# A nanobody against a PBP domain-containing protein

The target is a PBP domain-containing protein from Opitutaceae.

Target sequence: MKTLLLMLALAASLGIARGQEVAFVVHPAVAESAVSAADIKNILLGTKTKWSSGPLRLVVQTDGAVHAKVIQQYAQRSPDQFDKYWKKQVFTGKGTMPAAAKNDAEVIAFVASTPGAFGYLAAASVTDKVKLLEVK

Starting nanobody, numbered sequentially along the chain: EVQLVESGGGVVQPGGSLRLSCVASRITVSDHAMAWYRQTPGNQRDWLATILSTGTTIYADSVKGRFTVSRDNAKNTVYLQMNSLRPEDTALYYCRDADRGYWGQGTLVTVSS

Structure prediction before any mutation:
């Protein structure tokens, strides 16, 4: 019993220790193949709104570990602070609320069907339906 | 119907290497995102690596630097080269067509002294 519990705890620790690898994806027609961390921040905060080829259409996740990791790492905000930031931007006329996705599958669907779309999801969820961006 | 058949599993010492193969039928592996997963008893399947149709590869942090995914289009085969194997790499290893959601039957890898 104690030995089995220790092995289960170790397995759970290994799963947690892996973390959530994230990836950034765009609609296949977007010409850019790479973005910087600064670009990602500006996209998430609505100060970068264009690609070379046309408008940028941000989709954000509503919650979850991928959302929390991306917002903390690239926008230097908690998910709650990010939500309040956007509500303020919309209220003051400084931006339009981004599209929302409940999960990685909804991000894929939005990004694949929306020219200029940019989204984030787990690296495991990347398929050929979307274009992977390199983070430089 | 799509069939994915994994092979190359076996028993290996810690620090050893194995190469797994996934032979596909009814799809062309170079036209699909192909992935490797593994599963230990009582747990969900863990993603390890993906090779996109473009040839771009993506790895889980847990295997980055130790595992390499590749393919041989003439043989319609995807490979997983596993180096520096550890006891925690012991699992049933699956190939997946990530675009269509098909799974292979798996090949067992055991890392023990």
């Amino acid at each position: 019993m104690k030995t089995l519990l220790l092995m289960l705890a170790l397995a759970a620790s290994l799963g947690i220790a892996r973390g959530q690898e994230v990836a950034f994806v765009v609609h296949p027609a977007v010409a850019e193949s790479a973005v910087s961390a600064a670009d990602i921040k500006n996209i998430l905060l609505g100060t970068k709104t264009k690609w070379s080829s046309g408008p940028l259409r941000l989709v954000v996740q509503t919650d979850g570990a991928v959302h929390a990791k991306v917002i903390q790492q690239y926008a230097q905000r908690s998910p709650d602070q990010f939500d309040k930031y956007w509500k303020k931007q919309v209220f003051t006329g400084k931006g339009t609320m981004p599209a929302a996705a409940k999960n990685d599958a909804e991000v894929i669907a939005f990004v694949a069907s929306t020219p200029g779309a940019f989204g984030y999801l787990a690296a495991a969820s990347v398929t050929d339906k979307v274009k992977l961006l390199e983070v430089k | 119907e799509v069939q994915l058949v994994e092979s190359g599993g076996g028993v290996v010492q810690p620090g050893g290497s194995l190469r797994l193969s996934c032979v596909a039928s009814r799809i062309t592996v170079s036209d699909h995102a192909m992935a490797w997963y593994r599963q230990t008893p009582g747990n969900q399947r863990d993603w390890l690596a993906t090779i996109l149709s473009t040839g771009t590869t993506i790895y889980a942090d847990s295997v980055k630097g130790r595992f390499t995914v590749s393919r041989d289009n003439a043989k319609n085969t995807v490979y997983l080269q596993m180096n520096s194997l550890r006891p925690e790499d012991t699992a049933l290893y699956y190939c997946r067509d990530a675009d269509r959601g098909y799974w292979g039957q798996g090949t067992l890898v055991t890392v023990s002294s």

Every structure and binding effect here is a computed prediction, not a measurement.

## The binder loops around target D128

The first mutant is D31K, in the binder's CDR1, where the aspartate only grazes target D128. Relative to the starting design, D31K makes the predicted interaction with the target stronger, and the swap is carried forward. The lysine also just grazes D128, so direct contacts do not explain the gain. Replacing a negative charge with a positive one near an acidic residue may help at a distance.

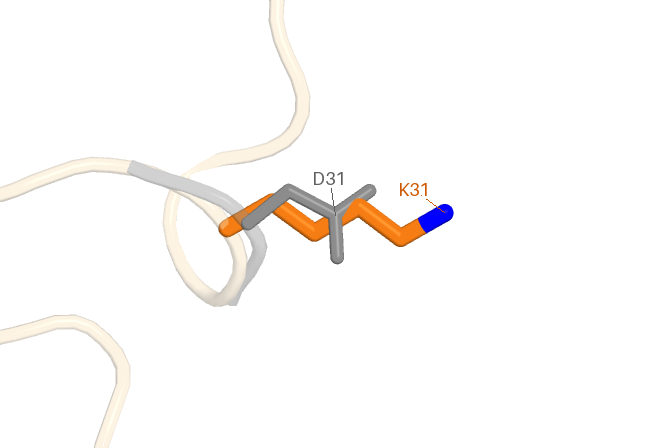
Close-up of D31K, with the old side chain gray and the new one orange; target residues, blue in the close-ups, are too distant to be drawn here. Throughout, dashed lines are the polar contacts of just the one model drawn; the text follows the consensus of the predictions, so the two can differ.

Next is D99R, in CDR3. Binder D99 rests against target D128 and hydrogen-bonds to its backbone, bringing like charges close together. The swap is predicted to render the binder far less sticky toward the target, and it is dropped. No reliable bound arrangement emerges. Arginine offers a complementary charge, but its length and the loss of the aspartate's hydrogen bond may matter more.

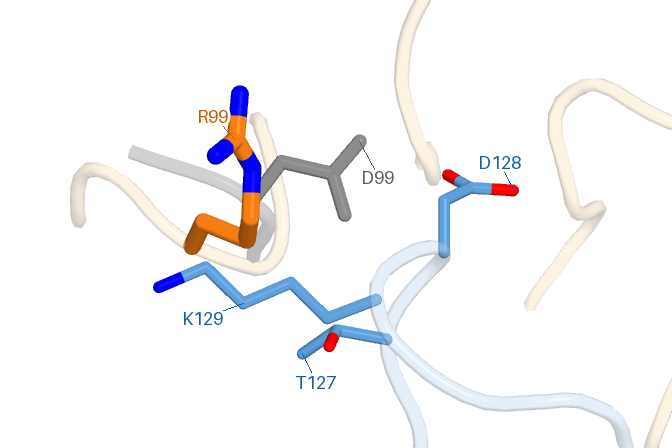
D99R, with target T127, D128 and K129.

D99S puts a small, neutral side chain in place of the same aspartate against target D128. When it is introduced into the best design so far, computed binding declines sharply, so D99 stays. Again the binder cannot be placed with confidence. Since a small replacement also fails, bulk alone seems an unlikely explanation.

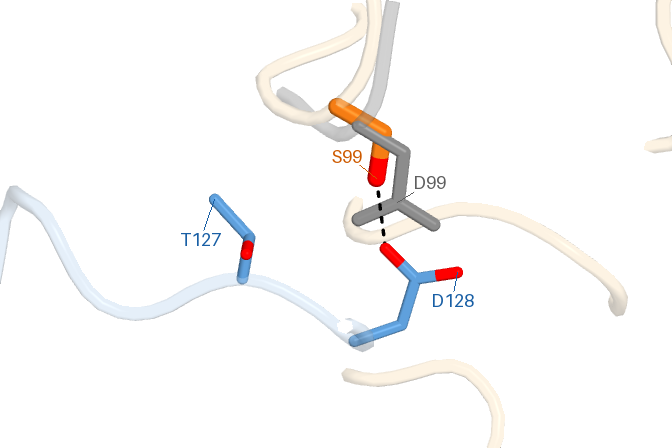
D99S, with target T127 and D128.

A33N/S53G changes CDR1 and CDR2 together. Binder A33 lies against target T127 and hydrogen-bonds through its backbone to target D128, while binder S53 bonds to D128 through both backbone and side chain. The pair shifts predicted binding unfavorably and is set aside. The binder moves: N33 hydrogen-bonds to D128, but G53 hardly reaches it. Binder D99 also loses its hold on D128, and binder L52 leaves target L132. The polar network appears to depend on a close fit, though neither swap can be blamed alone.

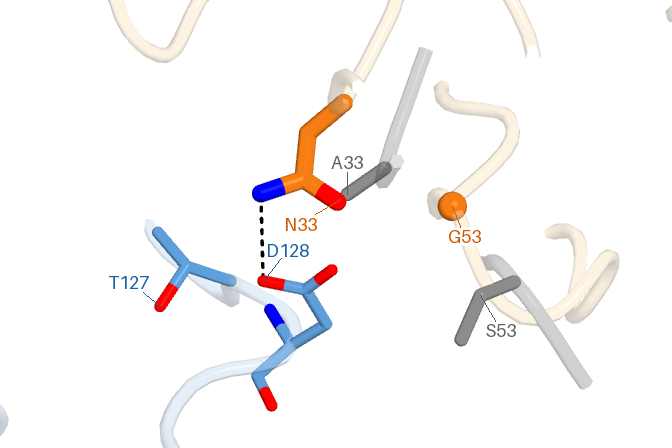
A33N/S53G, with target T127 and D128.

## CDR2 and the target patch at V126 and L132

I58V shortens a CDR2 side chain that nestles against target V126 and L132. Predicted affinity is greatly diminished versus the best design so far, and the swap is not kept. There is no trustworthy complex to inspect. Valine is only one carbon smaller than isoleucine, which suggests that reach matters on this hydrophobic patch.

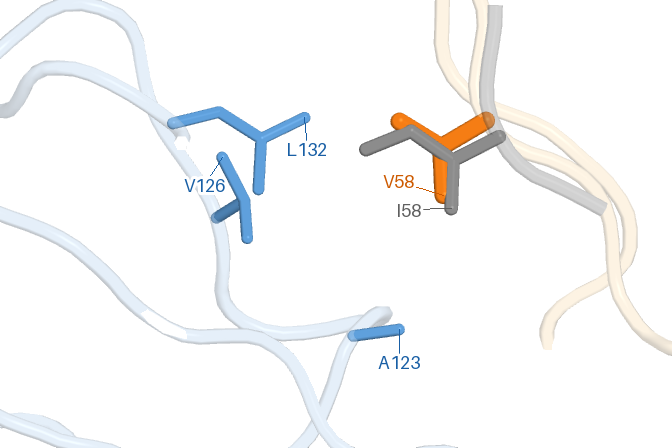
I58V, with target A123, V126 and L132.

I58S replaces that same isoleucine, on target V126 and L132, with a small polar residue. It makes the modelled interaction much weaker and is dropped. No dependable binding geometry is found. Serine probably offers too little length and nonpolar surface to cover the patch.

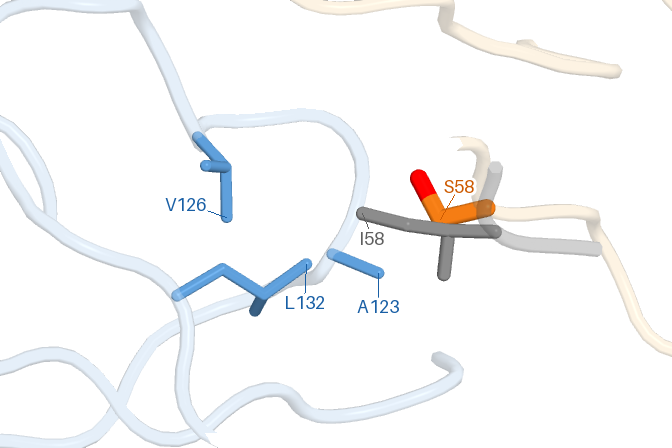
I58S, with target A123, V126 and L132.

T54S/I58L combines a swap at binder T54, which has no lasting target contact, with another at the isoleucine on target V126 and L132. The pair renders the binder stickier in the prediction, and both swaps join D31K. The binder settles somewhat differently, with S54 still making no steady contact and L58 covering the same target residues. Leucine keeps the volume of isoleucine but branches farther from the backbone, which might ease the fit. The contacts, however, do not explain the gain or show which swap supplies it.

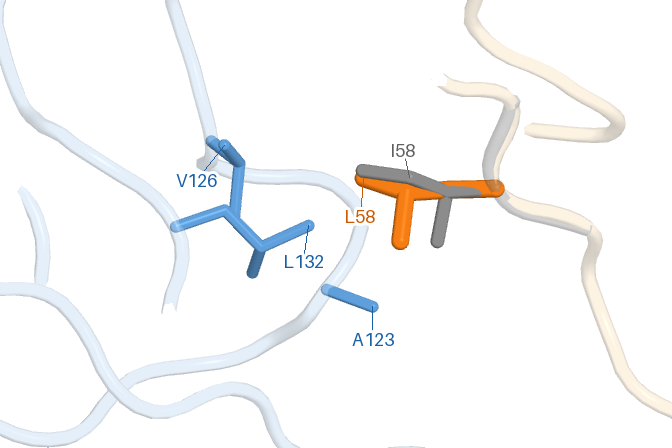
I58L, with target A123, V126 and L132, the old binder laid onto the new pose.

L52I/L58Y alters a pair of CDR2 leucines. Both lean on target V126 and L132, and binder L52 also meets target T127. With these swaps in the best design so far, predicted binding declines steeply, and the leucines stay. The mutant has no convincing placement on the target. Tyrosine may be too large at 58, or branching next to the backbone may be awkward at 52.

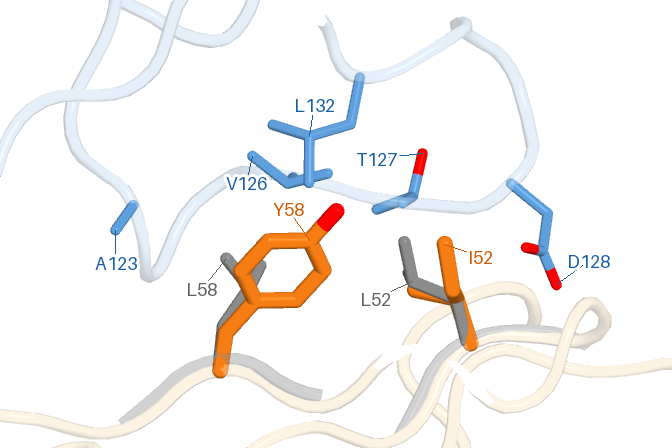
L52I/L58Y laid onto the earlier design's pose, with target A123, V126, T127, D128 and L132.

## The binder face over target T127 and D128

L52N/D99Y replaces the leucine on target V126, T127 and L132, along with the aspartate bonded to the backbone of target D128. The pair shifts computed binding very unfavorably and is discarded. No bound arrangement can be trusted. Giving up a hydrophobic contact and a hydrogen bond together is a plausible cause, but their shares cannot be separated.

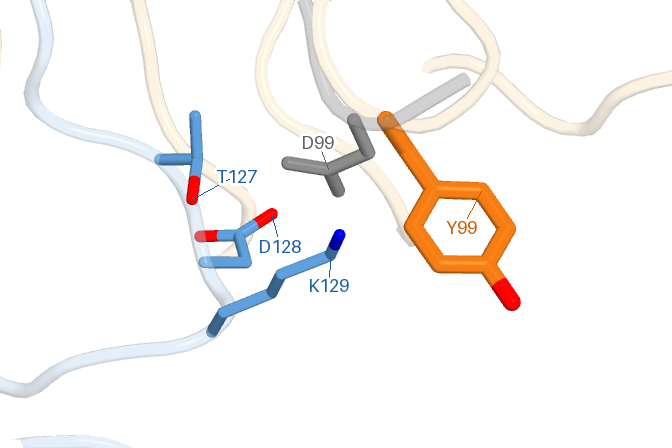
D99Y laid onto the earlier design's pose, with target T127, D128 and K129.

D99N keeps nearly the shape of the aspartate against target D128 while removing its charge. Expected affinity falls far below that of the best design so far, and D99 is retained. The binder shifts, so that its N99 only skims target T127 and D128, while its L52 now presses on D128. That so close a mimic fails points to the carboxylate itself. It probably accepts the backbone hydrogen bond well enough to outweigh the nearby like charge.

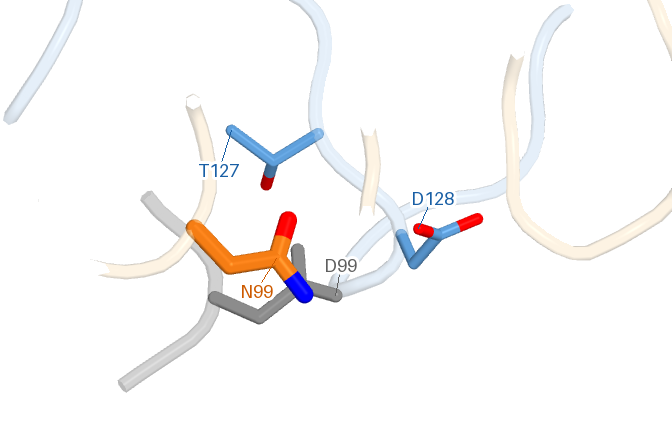
D99N, with target T127 and D128.

H32R/L52N changes a CDR1 histidine that brushes target D128 and the leucine lying across target V126, T127 and L132. The swaps make the predicted interaction weaker, and neither is kept. In the repositioned binder, R32 still only brushes D128, and N52 has just glancing contact with D128 and L132. Binder T56 comes to rest on L132, but binder A33 loses its backbone hydrogen bond to D128. Losing the leucine's nonpolar surface is a likely cost, although H32R may contribute.

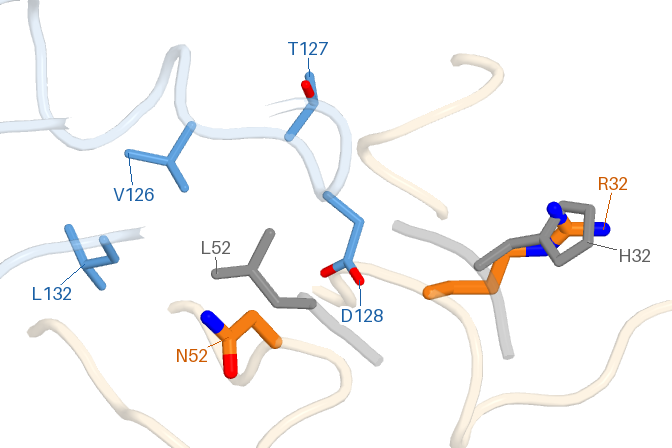
H32R/L52N, with target V126, T127, D128 and L132.

## The margins of the interface

T56R lengthens a CDR2 residue that scarcely reaches target L132. The swap is predicted to render the binder stickier, and it is carried forward with D31K/T54S/I58L. The binder adjusts its position, and R56 both lies along L132 and hydrogen-bonds to its backbone. Arginine seems suited to this double job, since its hydrocarbon stem can cover a leucine while its tip donates to a backbone carbonyl.

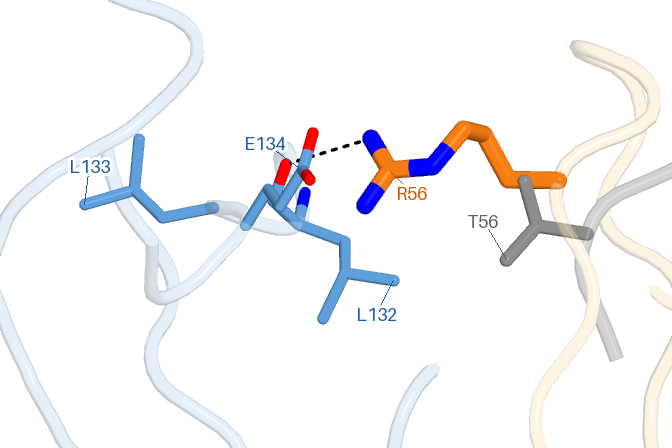
T56R, with target L132, L133 and E134.

A98Y enlarges a CDR3 alanine that makes only faint contact with target T127. When it enters the best design so far, modelled binding declines heavily, so A98 stays. Y98 rests on target A124 and hydrogen-bonds to its backbone, and binder L58 picks up target A123. But the binder has moved, pulling its A33 off target T127 and its D99 off target D128. The new contacts apparently cannot repay the loss of the established ones.

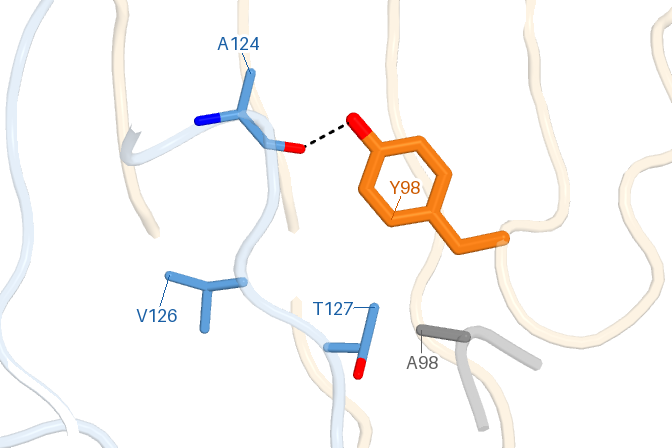
A98Y, with target A124, V126 and T127.

## Binder position 58 and the surrounding loops

R56S/L58V shortens both the arginine bonded to target L132 and the leucine on target V126 and L132. Together the swaps shift predicted binding strongly for the worse, and they are rejected. Binder S56 only grazes L132, and V58 is left with slight contact to target A123. Both side chains appear too short, in keeping with the earlier result for valine alone.

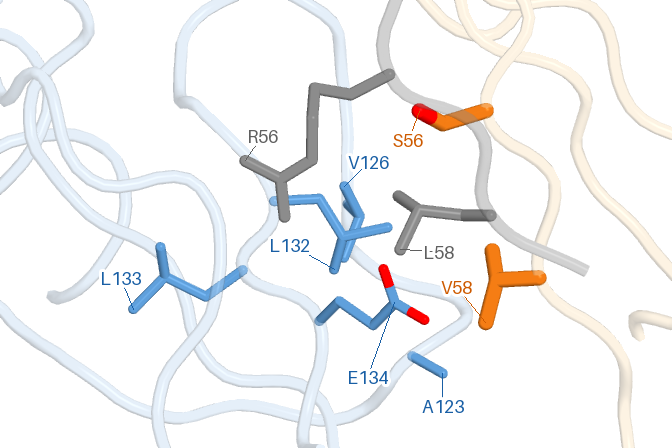
R56S/L58V, with target A123, V126, L132, L133 and E134.

L52I/L58V puts beta-branched residues in place of the leucines that together cover target V126, T127 and L132. Computed affinity is much diminished versus the best design so far, which stays unchanged. Binder I52 holds only L132, while V58 merely brushes target A123. Neither now covers V126, which plausibly accounts for the loss. The separate cost of L52I remains unknown.

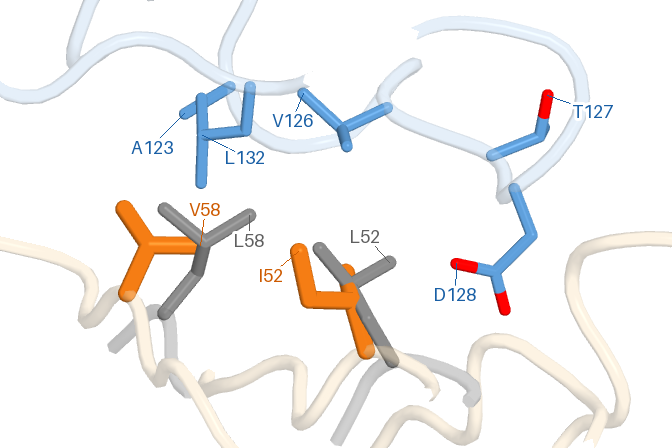
L52I/L58V, with target A123, V126, T127, D128 and L132.

S53A/L58R removes the hydroxyl that hydrogen-bonds to target D128 and replaces the leucine on target V126 and L132 with a charged residue. The pair makes the predicted interaction far weaker and is dropped. The binder finds no well-defined seat on the target. The missing hydroxyl, a charge on the hydrophobic patch, or both could be responsible.

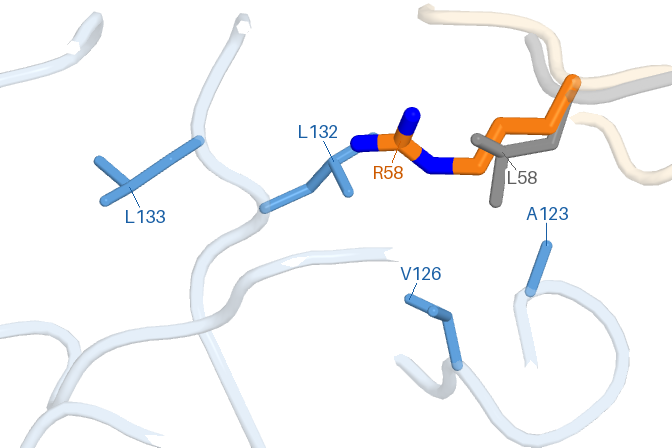
L58R laid onto the earlier design's pose, with target A123, V126, L132 and L133.

H32T/L58I exchanges the histidine that skims target D128 and returns the leucine on target V126 and L132 to isoleucine. The binder is predicted to be about as sticky as before, and the best design so far stands. Binder T32 likewise skims D128, while I58 keeps V126 but no longer rests on L132. Unless the swaps offset each other, position 32 has some freedom and either isomer serves at 58.

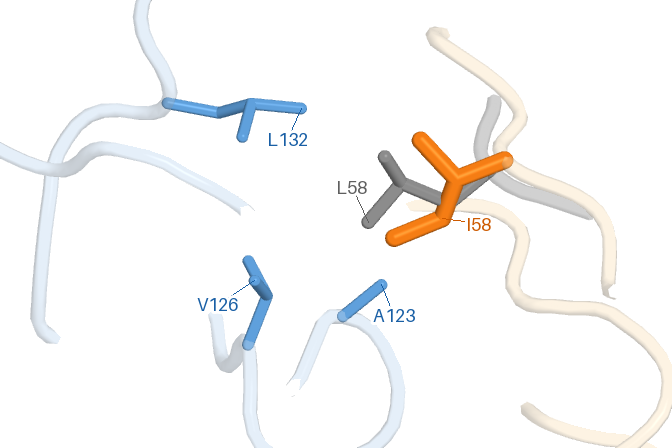
L58I, with target A123, V126 and L132.

## The interface as a whole

The best design overall carries D31K/T54S/T56R/I58L. It is predicted to bind far better than the starting nanobody, and its interface is modelled with confidence.

Final sequence: EVQLVESGGGVVQPGGSLRLSCVASRITVSKHAMAWYRQTPGNQRDWLATILSSGRTLYADSVKGRFTVSRDNAKNTVYLQMNSLRPEDTALYYCRDADRGYWGQGTLVTVSS

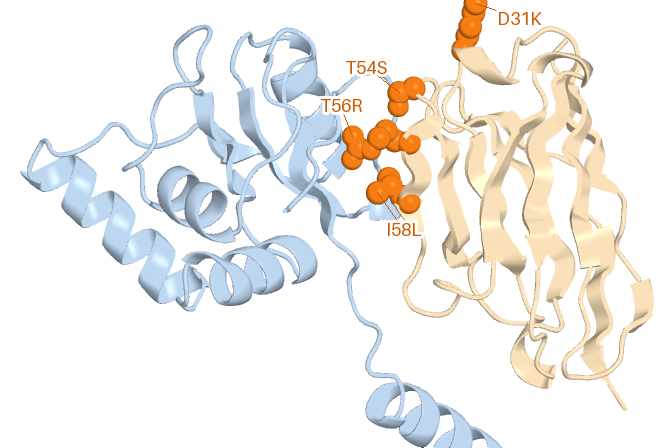
The whole final complex, with the target pale blue, the binder pale orange and the side chains that differ from the start as orange spheres.

The predictions favor a binder that holds target T127 and D128 through a close-fitting polar network. That means a small alanine at binder position 33, serine at 53 and, most clearly, aspartate at 99 despite the neighboring like charge. Just outside this network, lysine is favored over aspartate at binder position 31.

On target V126 and L132, the predictions favor medium-sized aliphatic side chains: leucine at binder position 52 and leucine or isoleucine at 58, with arginine at 56 reaching the backbone of L132. The framework also takes part, with binder D46 forming a salt bridge to target R18, binder W47 lying on target A123 and A124, and the backbone of binder D61 bonding to target E21. These positions are never varied, so their preferences remain open.

The predictions argue against replacing binder D99, shortening position 58 or placing a bulky ring at 98. From combined swaps, and so less firmly, they also discourage aromatic or charged residues at 58, a polar residue at 52 and removal of the hydroxyl at 53.